The target is coenzyme PQQ biosynthesis protein PqqD from Streptococcus.

Target sequence: MYTFSNNISWQKINDYIYIVNESTGQIYYLDHISKYIWEAIDNSIEISSVIQELSDTYNLNNAQLNKDVFSFLIELQKEGLLL

Starting nanobody (the binder), with both chains numbered sequentially: QVQLQESGGGLVQAGGSLTLSCAVSGLTSVLAKVGWFRQAPGKEREFVAAIYWVDDRTYYTDSVKGRFTISRDNAKNTVFLQMNSLKPEDTAVYYCAAGEPFYRGPPGSPSSYDYWGQGTQVTVSS

Structure prediction before any mutation:
């Protein structure tokens, strides 16, 4: 469903992911759950499956988690990191 | 709309203990984090500890490991920093901060936090 922008580079550094938007020169960092979501996208895992796994793992309200994850993904799209 | 208010600072002798509190309002995302920073006069704010909202996972700077504990209450409205075995080098203004899951600075830097409290002074006398 989601794919990385063609205009970024990124790498995993120990505990976080480091992302450069090559078009703007902006630098971004993801850790913990944000890193997990990014890695799931890299592995072509459906976001619905990620949300279900997080909901089960942390015993979270699925609707609230879905809203929070979707808001995060919209921010990544706004910054040109996802298509 | 996210607001943070610290309390519990004061003067304490070396070896003593204090508990700092941070009242958190308006933080709605389970993907957020809350942390404590400190700033001594003339120095940059430095990371002390953080707790992630989703799972209460915690992180500490090396100099406070084993002495400080970050936690939060069951109502999820208050974050605590329990400080034990205090040393004069722990003297600083302590700030509570909250960050959304999307950072423009490295984890543990002030740039990875979006909202800040006013700070509370901790003074450890020898």
């Amino acid at each position: 469903m989601y794919t990385f922008s063609n205009n970024i580079s990124w790498q995993k550094i120990n505990d976080y992911i480091y992302i450069v938007n090559e078009s703007t020169g902006q630098i971004y960092y993801l850790d913990h759950i944000s890193k997990y979501i990014w890695e799931a996208i890299d592995n072509s895992i459906e976001i619905s499956s990620v949300i279900q796994e997080l909901s089960d793992t942390y015993n979270l309200n699925n609707a609230q988690l879905n809203k929070d994850v979707f808001s995060f993904l919209i921010e990544l799209q706004k910054e040109g990191l996802l298509l | 709309q996210v607001q943070l208010q610290e309390s519990g600072g004061g003067l304490v002798q070396a070896g003593g203990s204090l508990t700092l509190s941070c009242a958190v309002s308006g933080l709605t995302s389970v993907l957020a984090k809350v942390g404590w920073f400190r700033q001594a006069p003339g120095k940059e704010r430095e990371f002390v500890a953080a707790i992630y909202w989703v799972d209460d996972r915690t992180y500490y700077t090396d100099s406070v490991k084993g002495r400080f504990t970050i936690s939060r209450d069951n109502a999820k409205n208050t974050v605590f920093l329990q400080m034990n075995s205090l040393k004069p080098e722990d003297t600083a203004v302590y700030y509570c901060a909250a960050g959304e899951p999307f950072y423009r600075g490295p984890p543990g830097s002030p740039s990875s936090y979006d909202y800040w409290g006013q700070g509370t002074q901790v003074t450890v006398s020898s």

All structures and binding outcomes described here come from computation, and none has been measured.

## Step 1

The mutation p.Asp55Tyr replaces a binder CDR2 residue that hydrogen-bonds to target His32 and rests against target Tyr58. Predicted affinity decreases, so the starting design remains the current lead. The new tyrosine contacts target Ile33 and Tyr58 but gives up the hydrogen bond. Binder Val54 loses those same two partners, suggesting that the ring displaces its neighbour.

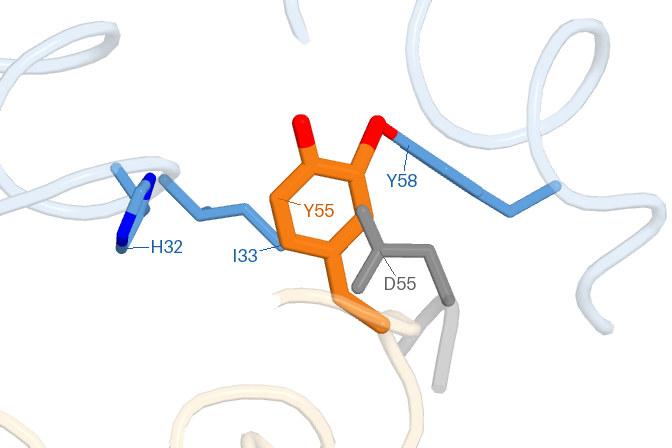
Mutation p.Asp55Tyr beside target His32, Ile33 and Tyr58, with the old side chain gray, the new one orange and target residues blue. Dashes in these pictures mark polar contacts in a single prediction; only those that persist from model to model count as bonds in the text.

## Step 2

This step pairs p.Lys33Met in CDR1 with p.Tyr52Leu in CDR2. Binder Lys33 only grazes target Asp31, whereas Tyr52 hydrogen-bonds to it and lies against both it and target His32. The pair decreases predicted affinity and is dropped. Met33 finds no lasting partner, and Leu52 keeps only His32. Removing a hydroxyl and a positive charge near the aspartate may both be costly.

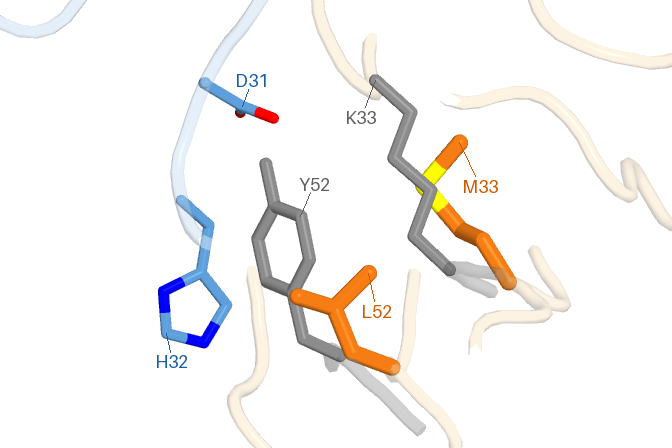
Mutations p.Tyr52Leu and p.Lys33Met with target Asp31 and His32.

## Step 3

Here p.Asp55Met removes the binder's hydrogen-bond partner for target His32, while p.Gly105Arg replaces a CDR3 glycine that skims target Tyr29. Predicted affinity decreases sharply, and neither is kept. The binder can no longer be placed reliably on the target, so contacts offer no explanation, and this step cannot divide the blame.

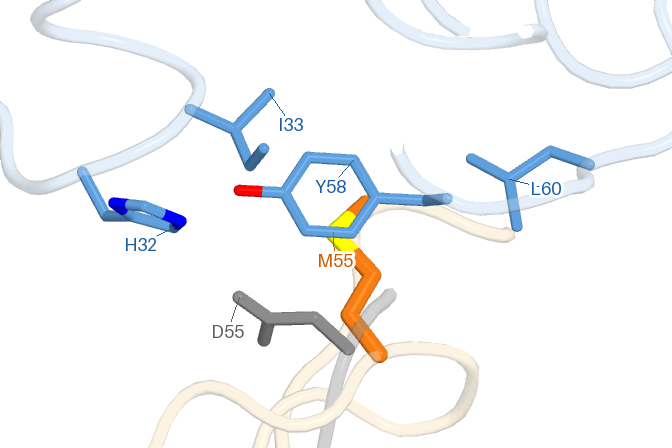
Mutation p.Asp55Met near target His32, Ile33, Tyr58 and Leu60.

## Step 4

The mutations are p.Leu31Ala, at a CDR1 residue touching target Ile33 and Asp68, and p.Tyr52Arg, at the tyrosine bonded to target Asp31. A large decrease in predicted affinity rules the pair out. Ala31 retains only Ile33, and Arg52 touches His32 without forming a salt bridge to Asp31. Binder Asp55 and Arg57 also lose their hold on target His32, so the disturbance appears to spread through CDR2.

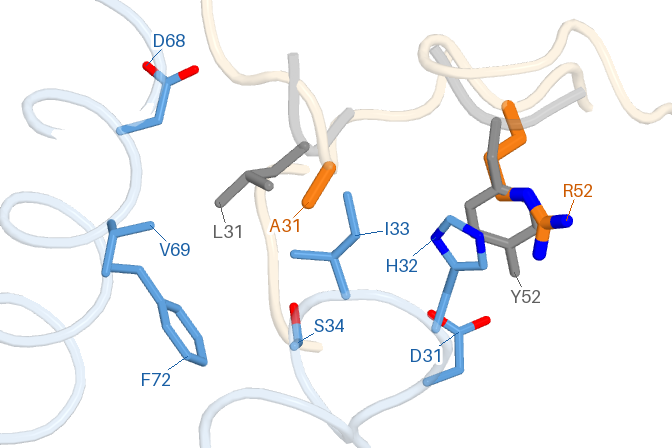
Mutations p.Leu31Ala and p.Tyr52Arg with target Asp31, His32, Ile33 and Asp68.

## Step 5

In CDR3, p.Pro106Gly removes a ring that leans on target Tyr29. Predicted affinity is essentially unchanged, and the current lead stands. The glycine hardly reaches Tyr29, but binder Gly105 gains a backbone hydrogen bond with target Ile27. A more flexible loop may trade one interaction for another.

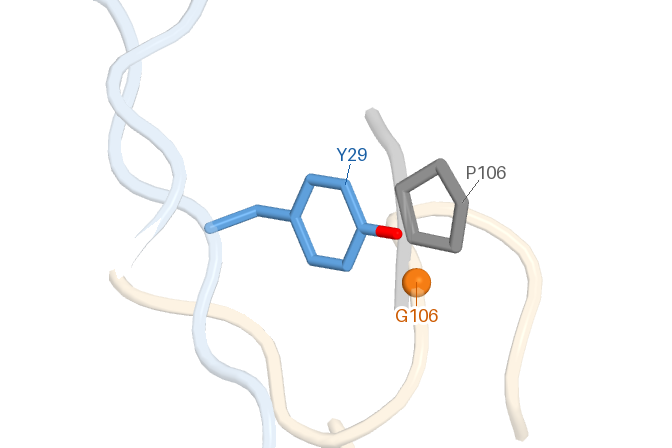
Mutation p.Pro106Gly beside target Tyr29.

## Step 6

This step combines p.Val54Ile, at a CDR2 residue nestled against target Ile33, Tyr58 and Leu60, with p.Gly105Ser, on the fringe of target Tyr29. Predicted affinity holds about level, and neither is adopted. Ile54 keeps the valine's partners, and Ser105 remains peripheral. Both modest enlargements seem to be accommodated, although opposing effects could cancel.

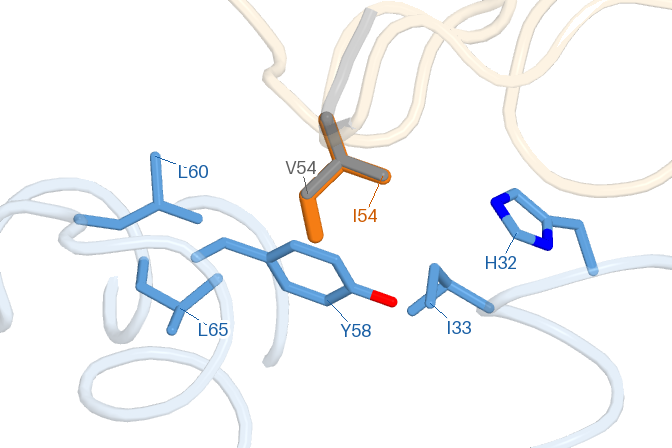
Mutation p.Val54Ile among target Ile33, Tyr58 and Leu60.

## Step 7

The CDR1 mutation p.Val30Ile enlarges a residue that touches target Asp68 and hydrogen-bonds to it through the backbone. There is no appreciable change in predicted affinity, so the valine stays. Ile30 preserves those interactions and reaches target Leu60 and Leu65. Binder Val54 meanwhile loses target Tyr58, which may offset the added nonpolar contact.

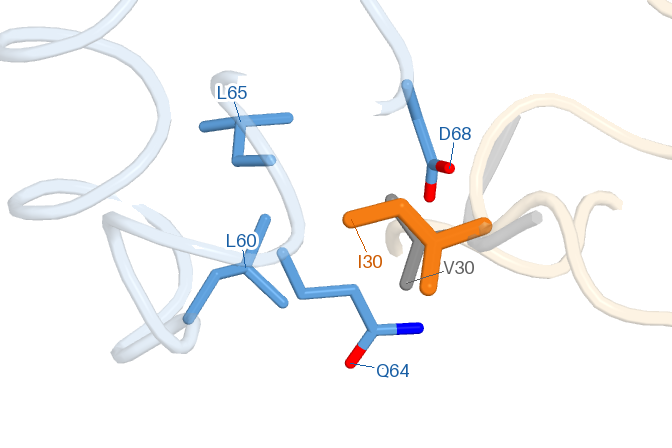
Mutation p.Val30Ile near target Leu60, Leu65 and Asp68.

## Step 8

With p.Val54Leu, the binder residue facing target Ile33, Tyr58 and Leu60 changes on its own. Predicted affinity increases, and this variant becomes the current lead. Leu54 has the same partners as valine, so the contacts alone do not explain the gain. Branching farther from the backbone than in valine or isoleucine may give an easier fit.

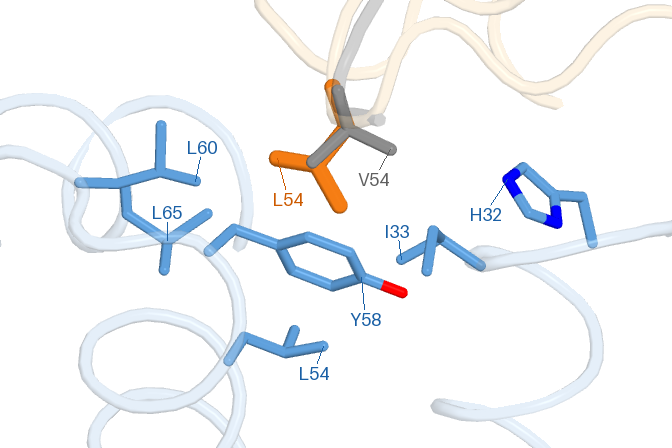
Mutation p.Val54Leu among target Ile33, Tyr58 and Leu60.

## Step 9

Next, p.Gly105Arg is made alone, at the CDR3 position that brushes target Tyr29. Predicted affinity decreases steeply, and the mutation is discarded. Arg105 is as marginal a contact as glycine, and binder Leu31 loses target Phe72, which hardly accounts for so large an effect. Since serine appears tolerated, the loop may object to bulk or to another positive charge beside binder Arg104. This mutation could also suffice to explain step 3.

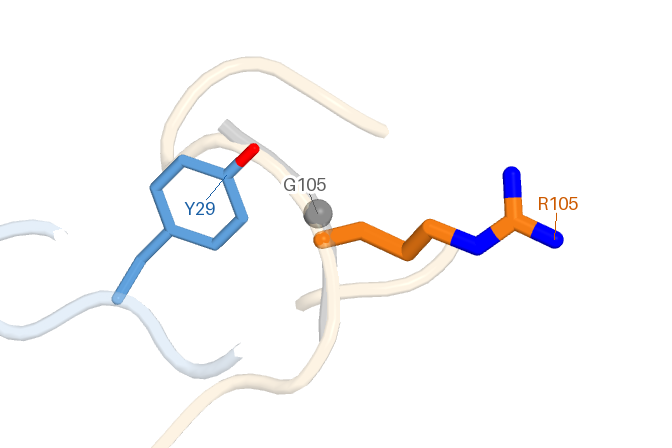
Mutation p.Gly105Arg beside target Tyr29.

## Step 10

This step joins p.Val30Ser, at the residue against target Asp68, with p.Pro101Trp, at a CDR3 proline that touches target Phe72 and makes a backbone hydrogen bond to target Ser34. Together they increase predicted affinity, and both enter the current lead. Trp101 keeps the Ser34 bond and spreads across target Ile33, Ile37, Asp68, Val69 and Phe72. Ser30 adds a side-chain hydrogen bond to Asp68, and binder Tyr59 gains one to target His32. Burying the indole against largely nonpolar helical surface is a plausible benefit, but the mutations are not separated here.

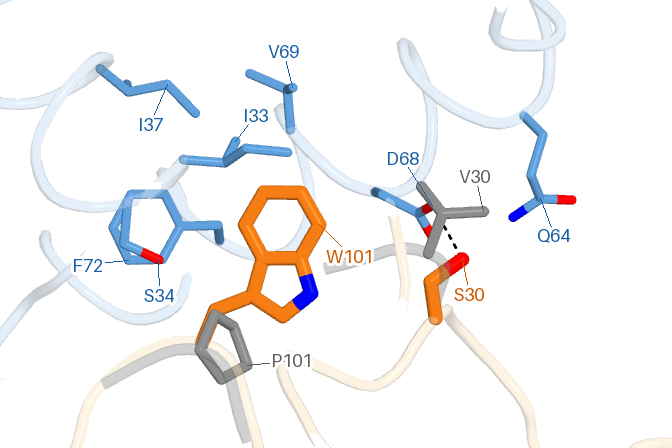
Mutations p.Pro101Trp and p.Val30Ser with target Ile33, Ser34, Ile37, Asp68, Val69 and Phe72.

## Step 11

The mutation p.Phe102Leu shrinks a CDR3 side chain that, in the current lead, meets target Tyr28, Leu30, Phe72, Glu75, Leu76 and Glu79. The result is an increase in predicted affinity, and the leucine is carried forward. It touches only Tyr28, Leu76 and Glu79, while binder Ser30 and Asp55 lose their hydrogen bonds to the target. These losses do not explain an improvement, though a smaller hydrophobic group may sit with less strain beside binder Trp101.

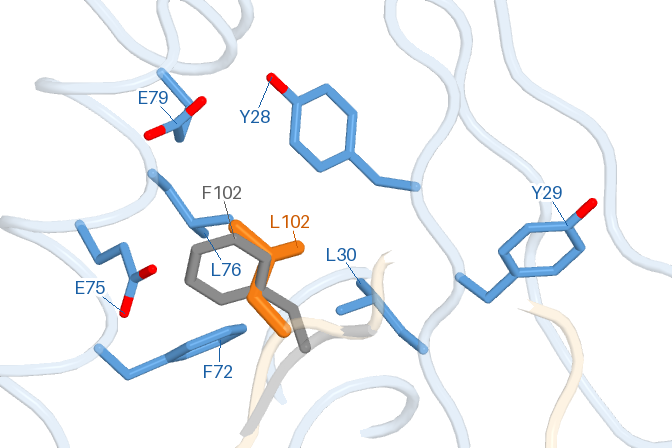
Mutation p.Phe102Leu with target Tyr28, Leu30, Phe72, Leu76 and Glu79.

## Step 12

In p.Trp101Ile, a branched aliphatic group replaces the indole covering target Ile33, Ile37, Asp68, Val69 and Phe72. Predicted affinity decreases greatly, so tryptophan is retained. Ile101 keeps the backbone bond to target Ser34 but otherwise reaches only Phe72. Hydrophobic character alone is apparently insufficient, and the breadth of the ring probably matters, which supports a role for it in step 10.

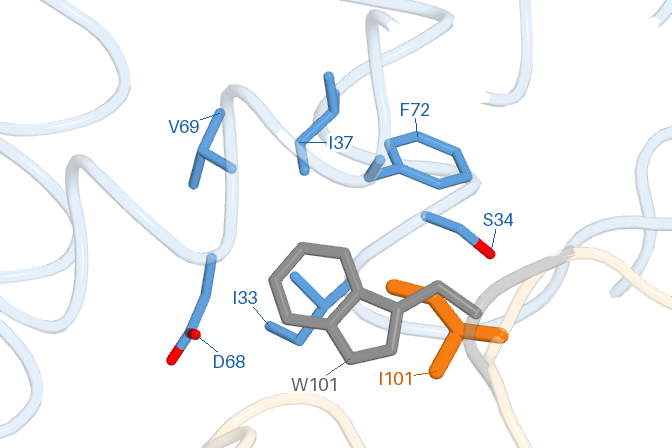
Mutation p.Trp101Ile facing target Ile33, Ser34, Ile37, Val69 and Phe72.

## Step 13

The mutation p.Leu102Gly deletes the side chain lodged against target Tyr28, Leu76 and Glu79. A large decrease in predicted affinity follows, leaving the current lead in place. The binder shifts on the target, Gly102 makes only a backbone hydrogen bond to target Ser34, and CDR2 contacts rearrange. The leucine probably serves as an anchor that sets the binder's orientation.

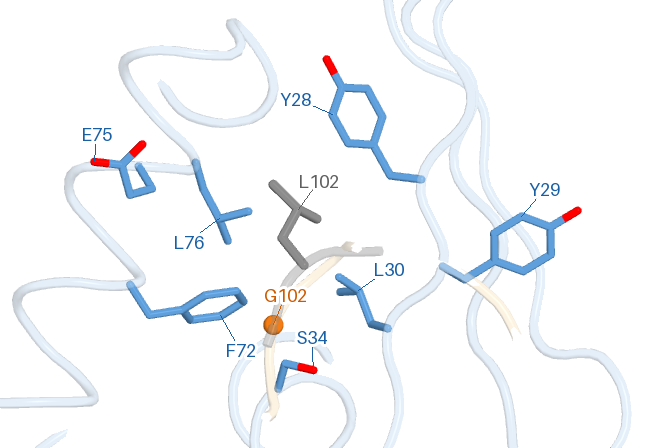
Mutation p.Leu102Gly near target Tyr28, Ser34 and Leu76.

## Step 14

Binder Tyr103 pairs its backbone with target Tyr29, lies against Tyr29 and Asp31, and hydrogen-bonds to the latter; p.Tyr103Lys replaces it. Predicted affinity decreases substantially, and the lysine is rejected. Lys103 preserves the backbone pairing and Tyr29 contact, and forms a salt bridge with Asp31. A flexible ion pair, costly to strip of water, seems a poor substitute for a rigid ring that provides both surface contact and a hydrogen bond.

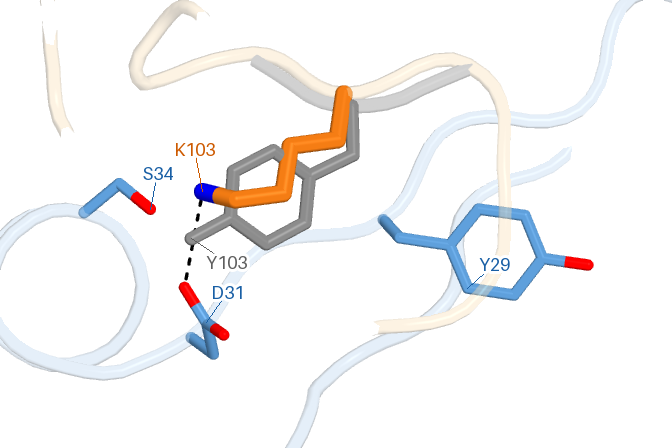
Mutation p.Tyr103Lys with target Tyr29 and Asp31.

## Step 15

With p.Leu54Asn, an amide replaces the CDR2 leucine touching target Ile33, Tyr58 and Leu60. Predicted affinity stays about the same, and the current lead keeps leucine. Asn54 retains Ile33 and Leu60, while binder Ser30 regains a hydrogen bond to target Asp68. Asparagine branches at the same point as leucine, so shape may count for more than hydrophobicity here.

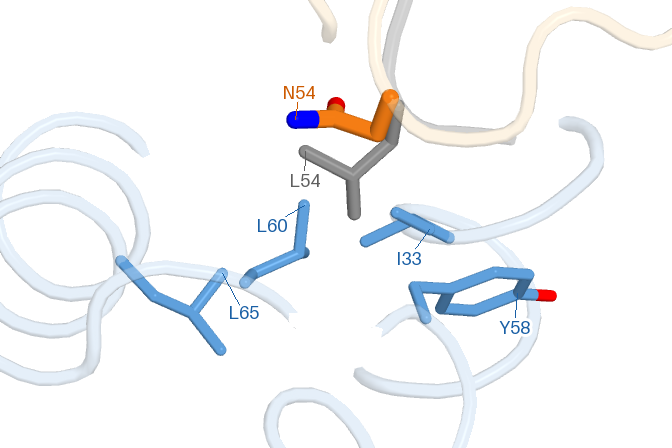
Mutation p.Leu54Asn among target Ile33, Tyr58 and Leu60.

## Step 16

The CDR1 mutation p.Ser29Thr adds a methyl group to a residue only glancing off target Gln64 and Asp68. Predicted affinity decreases, so serine remains. Thr29 is still peripheral, and binder Ser30 and Leu31 gain contact with Asp68. However, binder Tyr59 loses target His32 and Trp101 loses target Ile37, suggesting an indirect cost from a small repositioning.

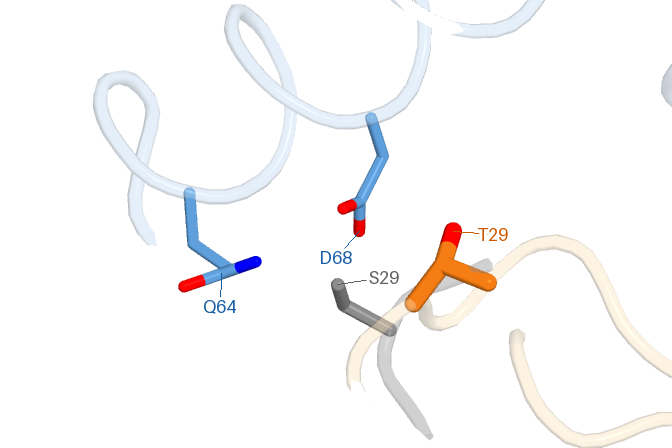
Mutation p.Ser29Thr near target Gln64 and Asp68.

## Step 17

This step couples p.Tyr59Asn, at a CDR2 residue hydrogen-bonded to target His32, with p.Leu102Asn, at the leucine against target Tyr28, Leu76 and Glu79. The combination decreases predicted affinity severely and is set aside. Asn59 has no persistent contact, and Asn102 makes only a backbone bond to target Ser34. Binder Tyr103 moves into the leucine's former site, giving up its side-chain interactions with target Tyr29 and Asp31. That site seems to prefer a hydrophobic occupant, though losing Tyr59 may also contribute.

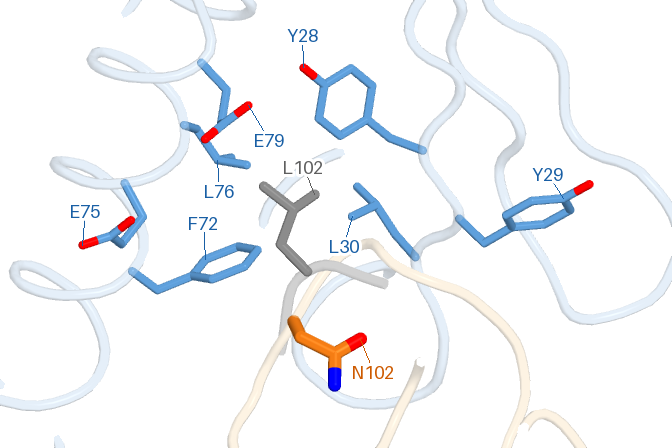
Mutation p.Leu102Asn with target Tyr28, Tyr29, Leu76 and Glu79.

## Step 18

The mutations are p.Arg57Glu, at a CDR2 residue touching target His32, and p.Pro107Asp, at a CDR3 proline resting on target Tyr16, Tyr29 and Asp31. Predicted affinity decreases by a wide margin, and neither is retained. Glu57 still touches His32, but Asp107 loses the proline's contacts and brings a negative charge close to Asp31. Repulsion is a likely cause, although the charge reversal at binder position 57 may share responsibility.

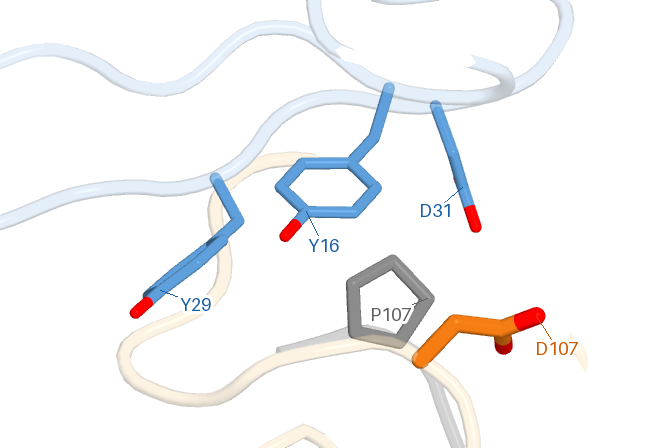
Mutation p.Pro107Asp near target Tyr16, Tyr29 and Asp31.

## Resulting design

The best design is the lead from step 11, carrying p.Val30Ser, p.Val54Leu, p.Pro101Trp and p.Phe102Leu. Its predicted affinity is far higher than at the start, and its interface is modelled with confidence.

Final sequence: QVQLQESGGGLVQAGGSLTLSCAVSGLTSSLAKVGWFRQAPGKEREFVAAIYWLDDRTYYTDSVKGRFTISRDNAKNTVFLQMNSLKPEDTAVYYCAAGEWLYRGPPGSPSSYDYWGQGTQVTVSS

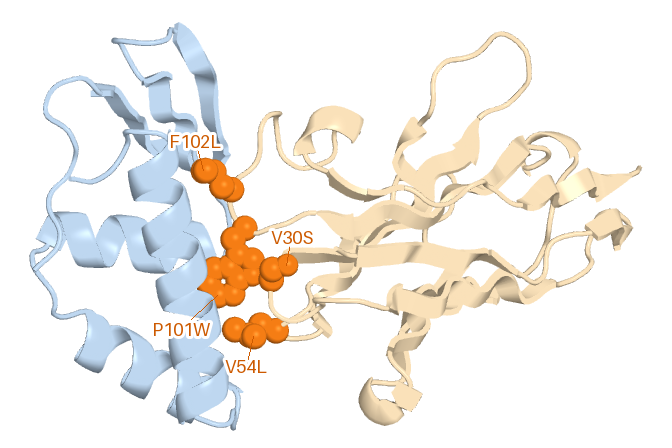
The final complex, with the target pale blue, the binder pale orange and side chains that differ from the start as orange spheres.

The predictions favor an interface centred on CDR3. Binder position 101 is best served by a broad aromatic group over target Ile33, Ile37, Val69 and Phe72. Position 102 prefers a medium hydrophobic side chain against target Tyr28 and Leu76, and position 103 a tyrosine engaging target Tyr29 and Asp31. Binder Arg104 forms a salt bridge with target Glu79 throughout the comparison of start and finish, but is never varied.

In CDR2, the predictions favor leucine or the similarly shaped asparagine at binder position 54, and keeping Tyr52 and Tyr59 as hydrogen-bond partners for target Asp31 and His32, although those tyrosines are changed only in paired mutations. Changes to avoid are shrinking Trp101, removing the hydrophobic group at 102, and introducing tyrosine at 55, arginine at 105 or threonine at 29. Near target Asp31, the predictions favor the existing tyrosines and binder Pro107 over charged replacements of either sign.